# Fitting a minibinder to an open strand edge and a leucine-rich surface

This site poses two chemical problems at once. A strand edge offers backbone groups that need hydrogen-bond partners, while the leucine-rich surface beside it needs shielding from water. A binder has to handle both and still accommodate a neighbouring polar loop. The target is the type 1 glutamine amidotransferase-like domain-containing protein from Shewanella algae.

Target sequence: MNLLLLSNHQSATGHKALAFVIEALGLKGQVGGYIGSEPDPEGDFYRPTQAFYQGLGINLNTYLDFEQGFNDTVMQTLLEKPLVHLSGGDTYRFLHGLYSRNQQQKLKSYAASGHLLVGVSAGSHAADRQHRNRGALW

Starting 70-residue minibinder: MTIREIILQHLALANFLVSGSSAPEKPFQIQLDDPLTKEEVKEVVEIIKKHSDAKSIEFNPEGNILKVRV

A model of the two together, with the target as the first chain:
Amino acid sequence: MNLLLLSNHQSATGHKALAFVIEALGLKGQVGGYIGSEPDPEGDFYRPTQAFYQGLGINLNTYLDFEQGFNDTVMQTLLEKPLVHLSGGDTYRFLHGLYSRNQQQKLKSYAASGHLLVGVSAGSHAADRQHRNRGALW
Amino acid sequence: MTIREIILQHLALANFLVSGSSAPEKPFQIQLDDPLTKEEVKEVVEIIKKHSDAKSIEFNPEGNILKVRV
């Protein structure tokens, strides 16, 4: 099981931790999947995450969410990839969507397979640090 | 979010994922943006022990990455 839980993947320490694991697992040049905790129809979270992974040598080329962006064939294709990124935001909304689509065992099996799972808690903690730093300057 | 809230969110996902494995060892890593204070380390260790079946909790030398084994 290769499970990496990041507070903020876009921070310097989050980037360094993910880069180290990608290198250690020999994943540079590989493809990955992105699972959103909620729909992202404009790609406002997915596209920046794709660009971030491209800088690490990963082509994050498959998108899915369990509400508006779900397709069972896409889920099967996504879980064949050596890396899956679980979008930050609302962990409980993510889990609710996962169970609503009956995908819970597939994701658990993927976690047990030795592929890289990356989870992000990018919500209030990352935003709080940004606001606090700006507040100190204001 | 407080450090408590961050750890609990990570544990919710980790506990879900590890429950699908019958392996004798289920390791995962938590990255934090800043090193924890001594008091925060105590709090985090208590939360992880309370909310998971952790066998070990190890911090890296910088104090910002934990390796948890359940």
């Amino acid at each position: 099981m290769n499970l990496l839980l990041l507070s903020n993947h876009q921070s310097a320490t989050g980037h360094k931790a993910l880069a180290f694991v990608i290198e250690a697992l020999g994943l540079k040049g590989q493809v990955g999947g992105y699972i959103g905790s909620e729909p992202d129809p404009e790609g406002d979270f997915y596209r920046p995450t794709q660009a971030f992974y491209q800088g690490l040598g990963i082509n994050l080329n498959t998108y899915l969410d369990f509400e508006q962006g779900f397709n069972d064939t896409v889920m099967q294709t996504l879980l064949e990839k050596p890396l899956v990124h679980l979008s930050g935001g609302d962990t409980y909304r993510f889990l609710h969507g996962l169970y609503s689509r009956n995908q819970q065992q597939k994701l658990k099996s993927y976690a047990a397979s030795g592929h890289l799972l990356v989870g992000v808690s990018a919500g209030s903690h990352a935003a709080d640090r940004q606001h606090r730093n700006r507040g100190a300057l204001w | 979010m407080t450090i408590r809230e961050i750890i609990l969110q990570h544990l919710a996902l980790a506990n879900f994922l590890v429950s699908g494995s019958s392996a004798p060892e289920k390791p995962f890593q938590i990255q934090l943006d800043d090193p924890l204070t001594k008091e925060e380390v105590k709090e985090v260790v208590e939360i992880i022990k309370k909310h998971s079946d952790a066998k070990s909790i190890e911090f890296n030398p910088e104090g910002n990455i934990l390796k948890v084994r359940v």

Nothing here is measured in a lab: every structure and every outcome comes from a computational prediction.

In the starting model, the binder's first strand pairs with the target's backbone at L3, L5 and S7, and its first helix lies across the hydrophobic surface. Each candidate makes one swap in the current lead, meaning the best design so far, and is compared with it.

## Candidate 1: Q31→D

Q31→D, applied to the starting binder, yields a much looser predicted complex. Glutamine on the binder's first strand reaches target T13, G14 and A17, and hydrogen-bonds to T13 and the S7 backbone. Aspartate keeps the strand pairing but gives up those interactions. Its generally poor fit in strands may also contribute. The starting design remains the current lead.

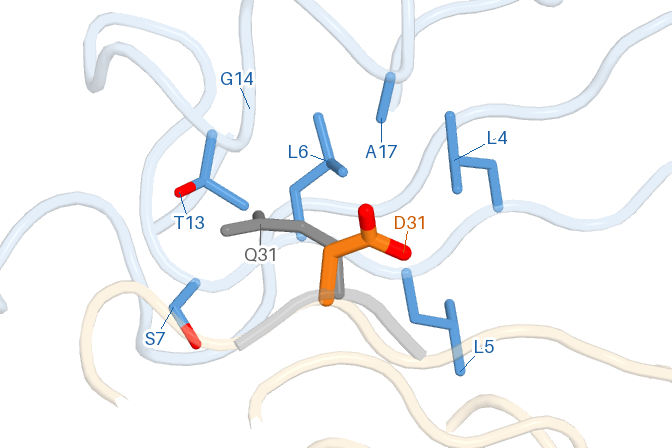
Q31→D, with the old side chain gray, the new one orange, and target residues including S7, T13, G14 and A17 blue. Only one of the repeated predictions is pictured each time, with dashes for its possible hydrogen bonds; the text follows the consensus of the predictions, so the two can differ.

## Candidate 2: F16→Q

For F16→Q, the model expects binding to fall. From the binder's first helix, phenylalanine nestles among target L95, L98, Y99, Q104 and K108. Glutamine reaches only L95 and Y99. It adds a hydrogen bond to the tyrosine, but that apparently cannot replace a well-fitted nonpolar ring, so F16 stays.

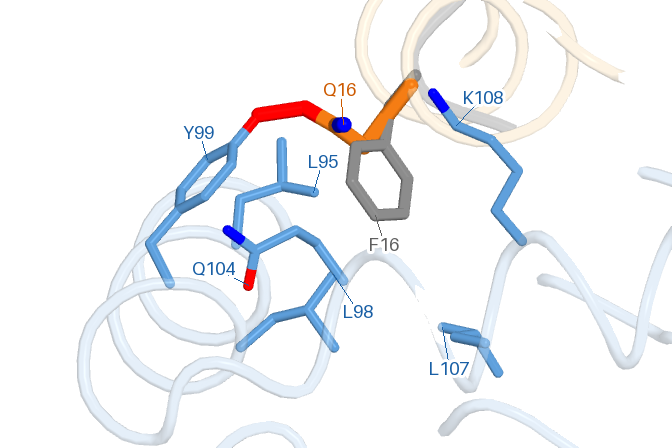
F16→Q among target L95, L98, Y99, Q104 and K108.

## Candidate 3: D33→K

D33→K has a predicted consequence for complex formation: a large loss. The binder's loop aspartate hydrogen-bonds to target S11 through its side chain and to T13 through its backbone. With lysine, the model cannot place the binder reliably, so there are no new contacts to interpret. A short hydrogen-bond acceptor plausibly suits this hydroxyl-rich loop better than a long cation. D33 is kept.

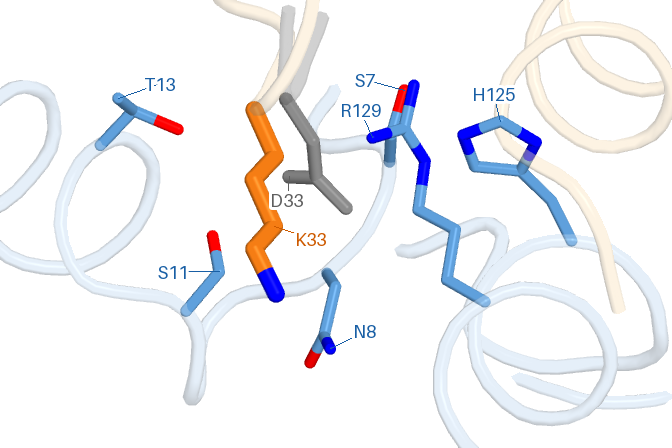
D33→K laid onto the earlier design's pose, near target S7, N8, S11 and T13.

## Candidate 4: I30→M

The I30→M variant's engagement with the target likely fades. Both side chains rest against target L5 from the binder's first strand, so the contacts do not clearly explain the drop. One possibility is that β-branched isoleucine steadies the strand better than flexible methionine. The swap is dropped.

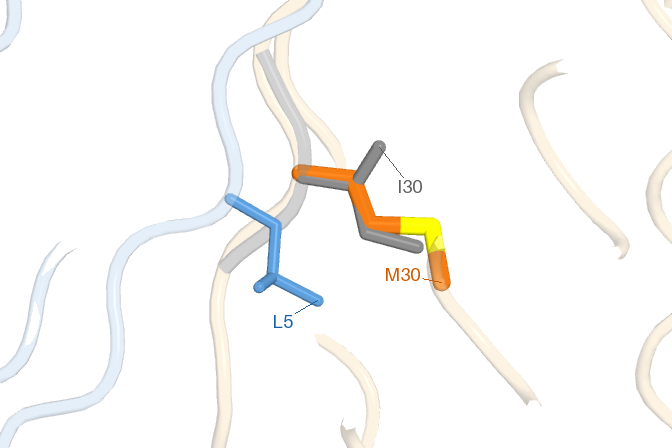
I30→M beside target L5.

## Candidate 5: Q29→L

Should Q29→L be adopted, the target is predicted to be held more tightly. This strand position keeps its backbone hydrogen bonds to target L3 and L5, and leucine adds side-chain contact with L4. Covering a nonpolar neighbour probably reinforces the pairing. Elsewhere, binder Q9 and H10 gain hydrogen bonds to the backbone of target A122 and L6, respectively. This candidate becomes the current lead.

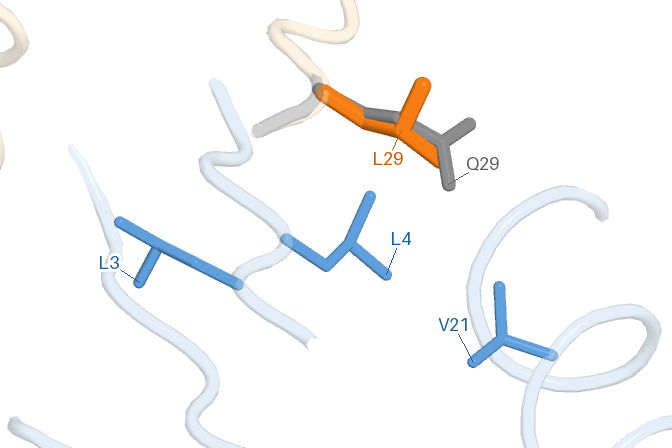
Q29→L with target L3, L4 and V21.

## Candidate 6: Q31→T

With Q31→T, predicted affinity stays about level with the current lead. Threonine preserves the strand pairing and contact with target L6, but loses glutamine's reach to T13, G14 and A17. Its liking for strands may compensate, as may new hydrogen bonds from binder D33 to target S7. With no clear gain, Q31 stays.

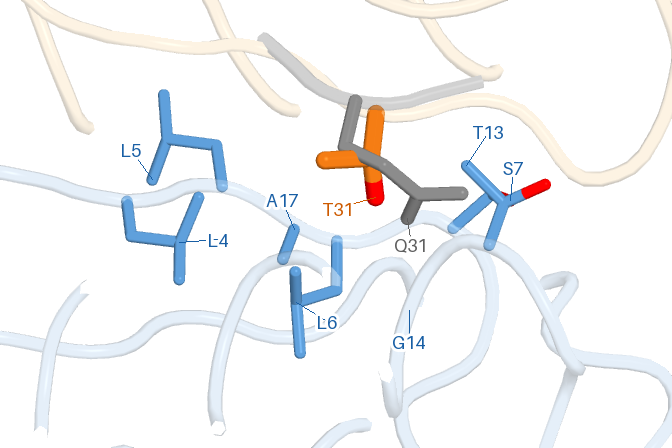
Q31→T near target L6, S7, T13, G14 and A17.

## Candidate 7: F28→L

F28→L yields a far looser binder in the prediction. On the binder's first strand, phenylalanine spans target L3 and L5, whereas leucine reaches only L3. Binder Q9 also loses its hydrogen bond to target A122. Being hydrophobic seems insufficient here without the breadth of the ring, and F28 is retained.

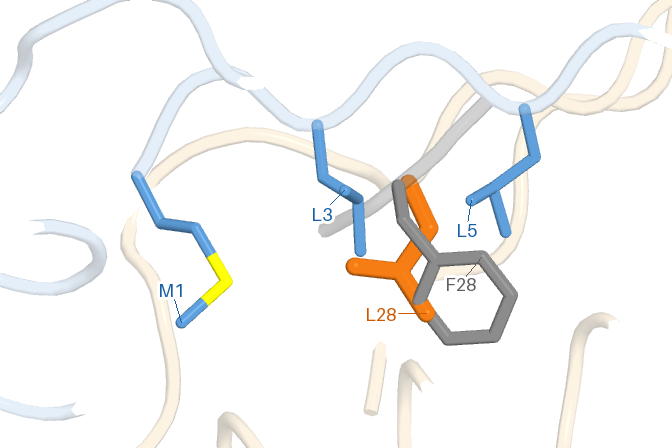
F28→L against target M1, L3 and L5.

## Candidate 8: Q31→D

For Q31→D, now in the binder carrying L29, the model expects binding to fall. This time aspartate hydrogen-bonds to target T13 and the G14 backbone, although glutamine's side-chain bond to the S7 backbone is gone. Aspartate thus loses in both backgrounds with different contacts, which cautions against blaming any single bond. The current lead stands.

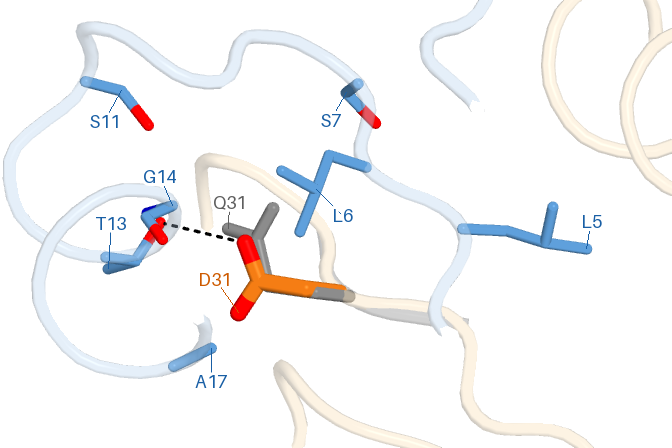
Q31→D with target S7, S11, T13, G14 and A17.

## Candidate 9: Q31→E

The computed consequence of Q31→E for complex formation is essentially no difference. Glutamate makes the same contacts that aspartate just made, including hydrogen bonds to target T13 and the G14 backbone. Neither contacts nor charge separate the two acids, though the longer chain might reach its partners with less strain. Q31 remains.

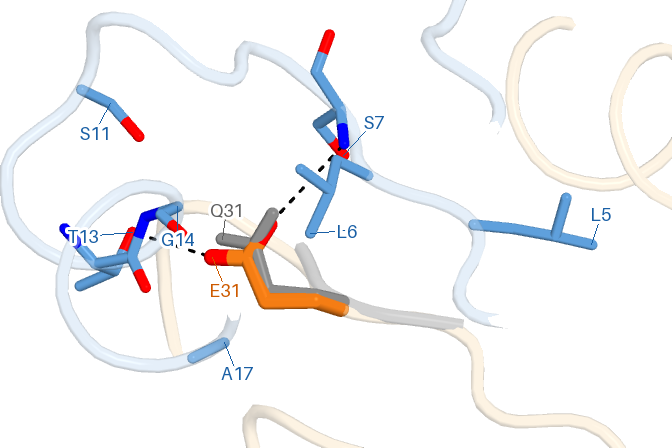
Q31→E beside target S7, S11, T13, G14 and A17.

## Candidate 10: A12→L

The A12→L variant's engagement with the target is predicted to fade sharply. In the current lead, this helix alanine only grazes target T91, and with leucine the model finds no dependable binding arrangement. A sparse contact need not mean spare room: the helix may need a small residue here to sit close. A12 is kept.

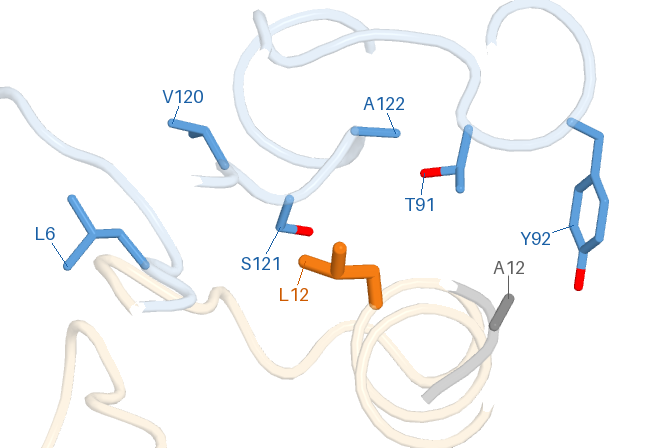
A12→L laid onto the earlier design's pose, with target T91, Y92, V120, S121 and A122.

## Candidate 11: L29→V

Should L29→V be adopted, the target is expected to be held about equally tightly. Valine preserves the backbone bonds to target L3 and L5 and still touches L4. This suggests that either aliphatic side chain can cover that neighbour. The current lead keeps L29.

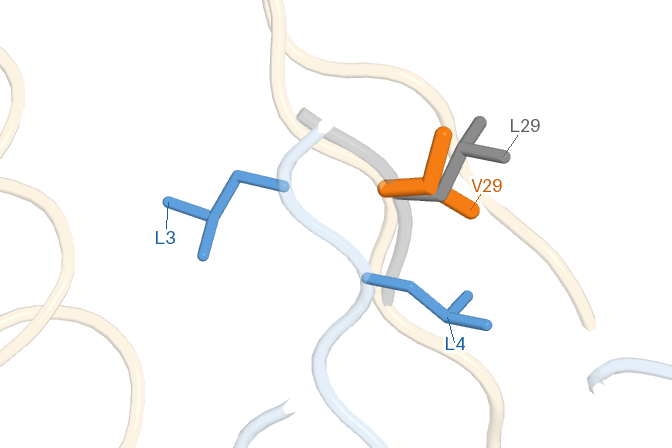
L29→V next to target L3 and L4.

## Candidate 12: Q31→H

With Q31→H, predicted affinity is diminished versus the current lead. Histidine maintains the strand pairing, but trades glutamine's side-chain bonds to target T13 and the S7 backbone for a bond to the T13 backbone. Since threonine manages without those bonds, an awkward fit of the rigid ring seems the likelier cause. The swap is not kept.

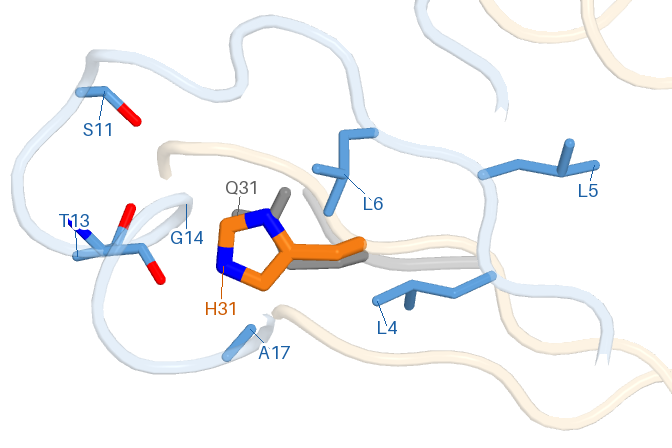
Q31→H among target L6, S11, T13, G14 and A17.

## Candidate 13: F16→Q

F16→Q, applied to the binder carrying L29, yields a looser modelled complex. Glutamine again hydrogen-bonds to target Y99 while giving up L98, Q104 and K108, and binder S19 again loses its side-chain bond to target K108. The repeat supports the idea that this pocket prefers a nonpolar occupant. F16 stays.

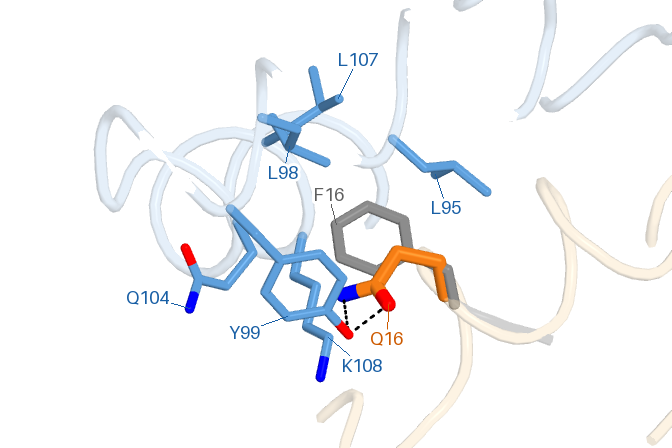
F16→Q with target L95, L98, Y99, Q104 and K108.

## Candidate 14: F16→W

For F16→W, the model expects binding to fall. Tryptophan keeps all of phenylalanine's partners, adds target L107 and hydrogen-bonds to Y99. Meanwhile, binder L17 loses its own contact with target L107. The larger ring may be crowding its helix neighbour, which would make size as important as aromatic character. The current lead is unchanged.

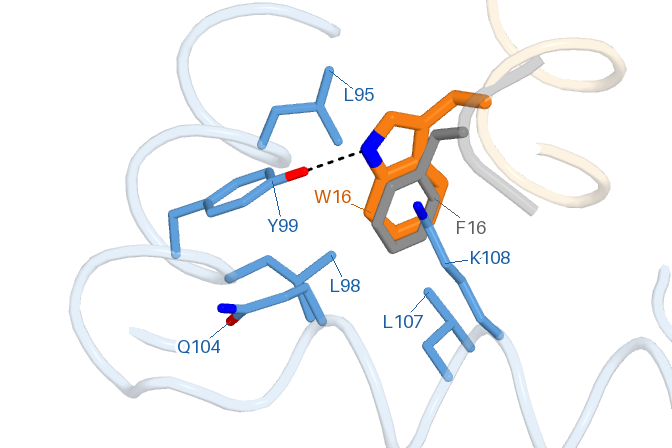
F16→W among target L95, L98, Y99, L107 and K108.

## Candidate 15: L13→W

The predicted consequence of L13→W for complex formation is a loss. Leucine on the binder's first helix meets target L86, and tryptophan extends to F94, L95 and L107 as well. The added contacts do not explain the decline, though a bulky indole could disturb how the helix seats. L13 is retained.

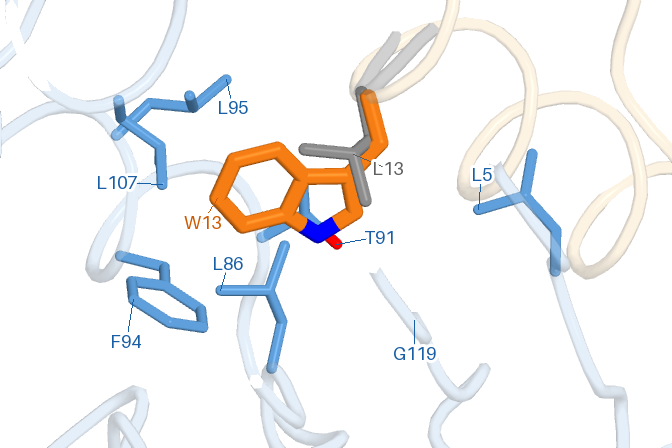
L13→W surrounded by target L86, F94, L95 and L107.

## Candidate 16: D33→F

The D33→F variant's modelled engagement with the target drops steeply. In the current lead, aspartate hydrogen-bonds to target S11 and T13. Phenylalanine loses those bonds and merely brushes S7, N8 and T13. Together with the lysine result, this points to a need for a compact polar acceptor in the binder's loop. D33 stays.

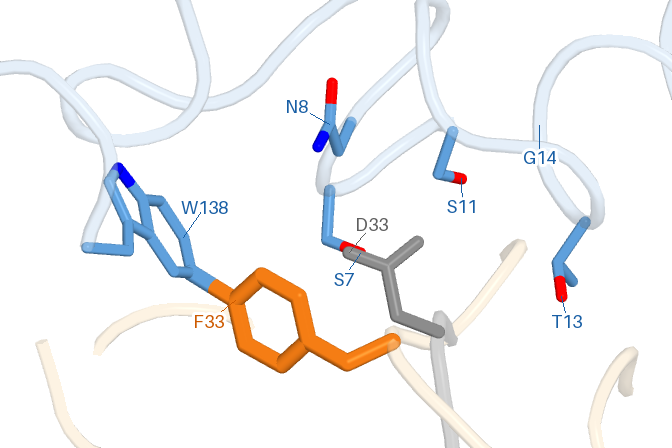
D33→F near target S7, N8, S11 and T13.

## Candidate 17: A23→L

Should A23→L be adopted, the target is predicted to be held more tightly. Alanine in this binder loop has no consistent partner, whereas leucine reaches target A112. It probably extends the hydrophobic interface at its rim, and no existing contact is lost. This candidate, carrying both L23 and L29, becomes the current lead.

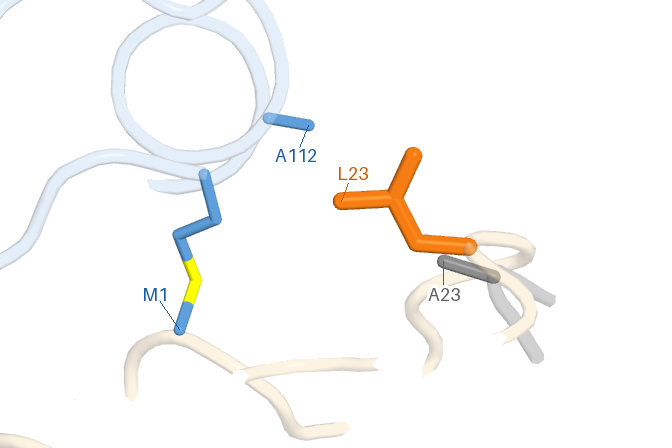
A23→L with target M1 and A112.

## Candidate 18: S19→D

With S19→D, expected affinity is diminished versus the current lead. In the loop after the binder's first helix, serine hydrogen-bonds to target K108 through both side chain and backbone. Aspartate keeps the backbone bond and forms a salt bridge. That looks attractive, but the charge pair may not repay the cost of stripping water from a carboxylate. S19 is kept.

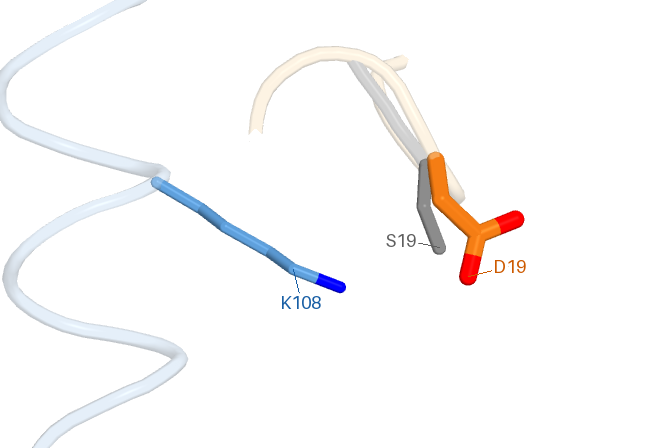
S19→D beside target K108.

## Candidate 19: A14→V

A14→V yields a much looser binder in the model. Both residues only skim target L3 and L5, but along the same helix, binder H10 loses its packing against target L6 and binder V18 parts from target M1. Valine's branching may shift or destabilize the helix. The swap is rejected.

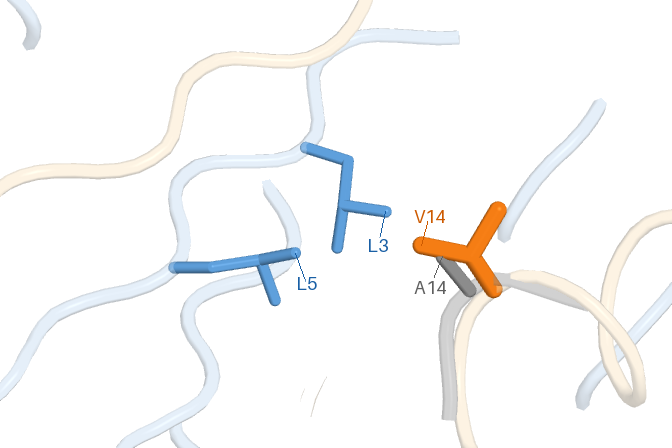
A14→V near target L3 and L5.

## What this target wants from a binder

The best design overall carries A23→L/Q29→L. It is predicted to bind better than the start, with a confidently modelled interface.

Final sequence: MTIREIILQHLALANFLVSGSSLPEKPFLIQLDDPLTKEEVKEVVEIIKKHSDAKSIEFNPEGNILKVRV

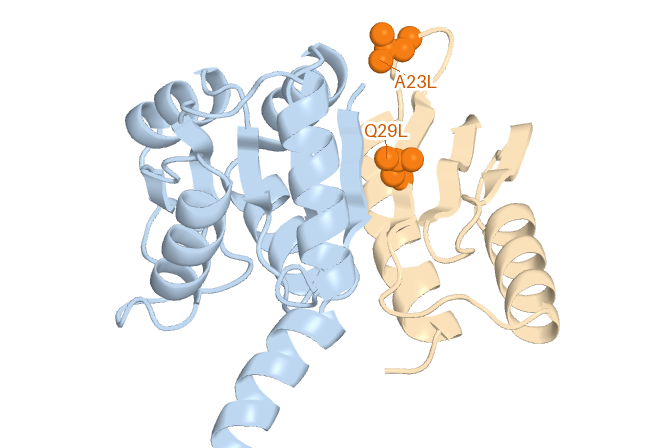
The whole final complex, with the target pale blue, the binder pale orange and the A23→L/Q29→L side chains as orange spheres.

Along the target's strand edge, the predictions favor backbone pairing through binder positions 29 and 31, supported by nonpolar side chains: phenylalanine at 28, leucine or valine at 29, and isoleucine at 30. Position 31 accepts glutamine, threonine or glutamate, while aspartate and histidine fare worse.

On the binder's helix, they favor L13 and F16 against the hydrophobic surface, with small alanines at 12 and 14. Binder H10 and L17 also sit in the interface, but no swap tests them. In the binder's loops, the preferred residues are aspartate at 33 for target S11 and T13, serine at 19 for target K108, and leucine at 23 for target A112.

The predictions argue most strongly against enlarging binder positions 12 and 14, shrinking 28, or putting lysine or phenylalanine at 33. They also disfavor glutamine at 16, methionine at 30, tryptophan at 13 or 16, and aspartate at 19. Extra contacts alone are a poor guide: both predicted gains come from a moderate nonpolar side chain reaching a target residue that its predecessor leaves untouched.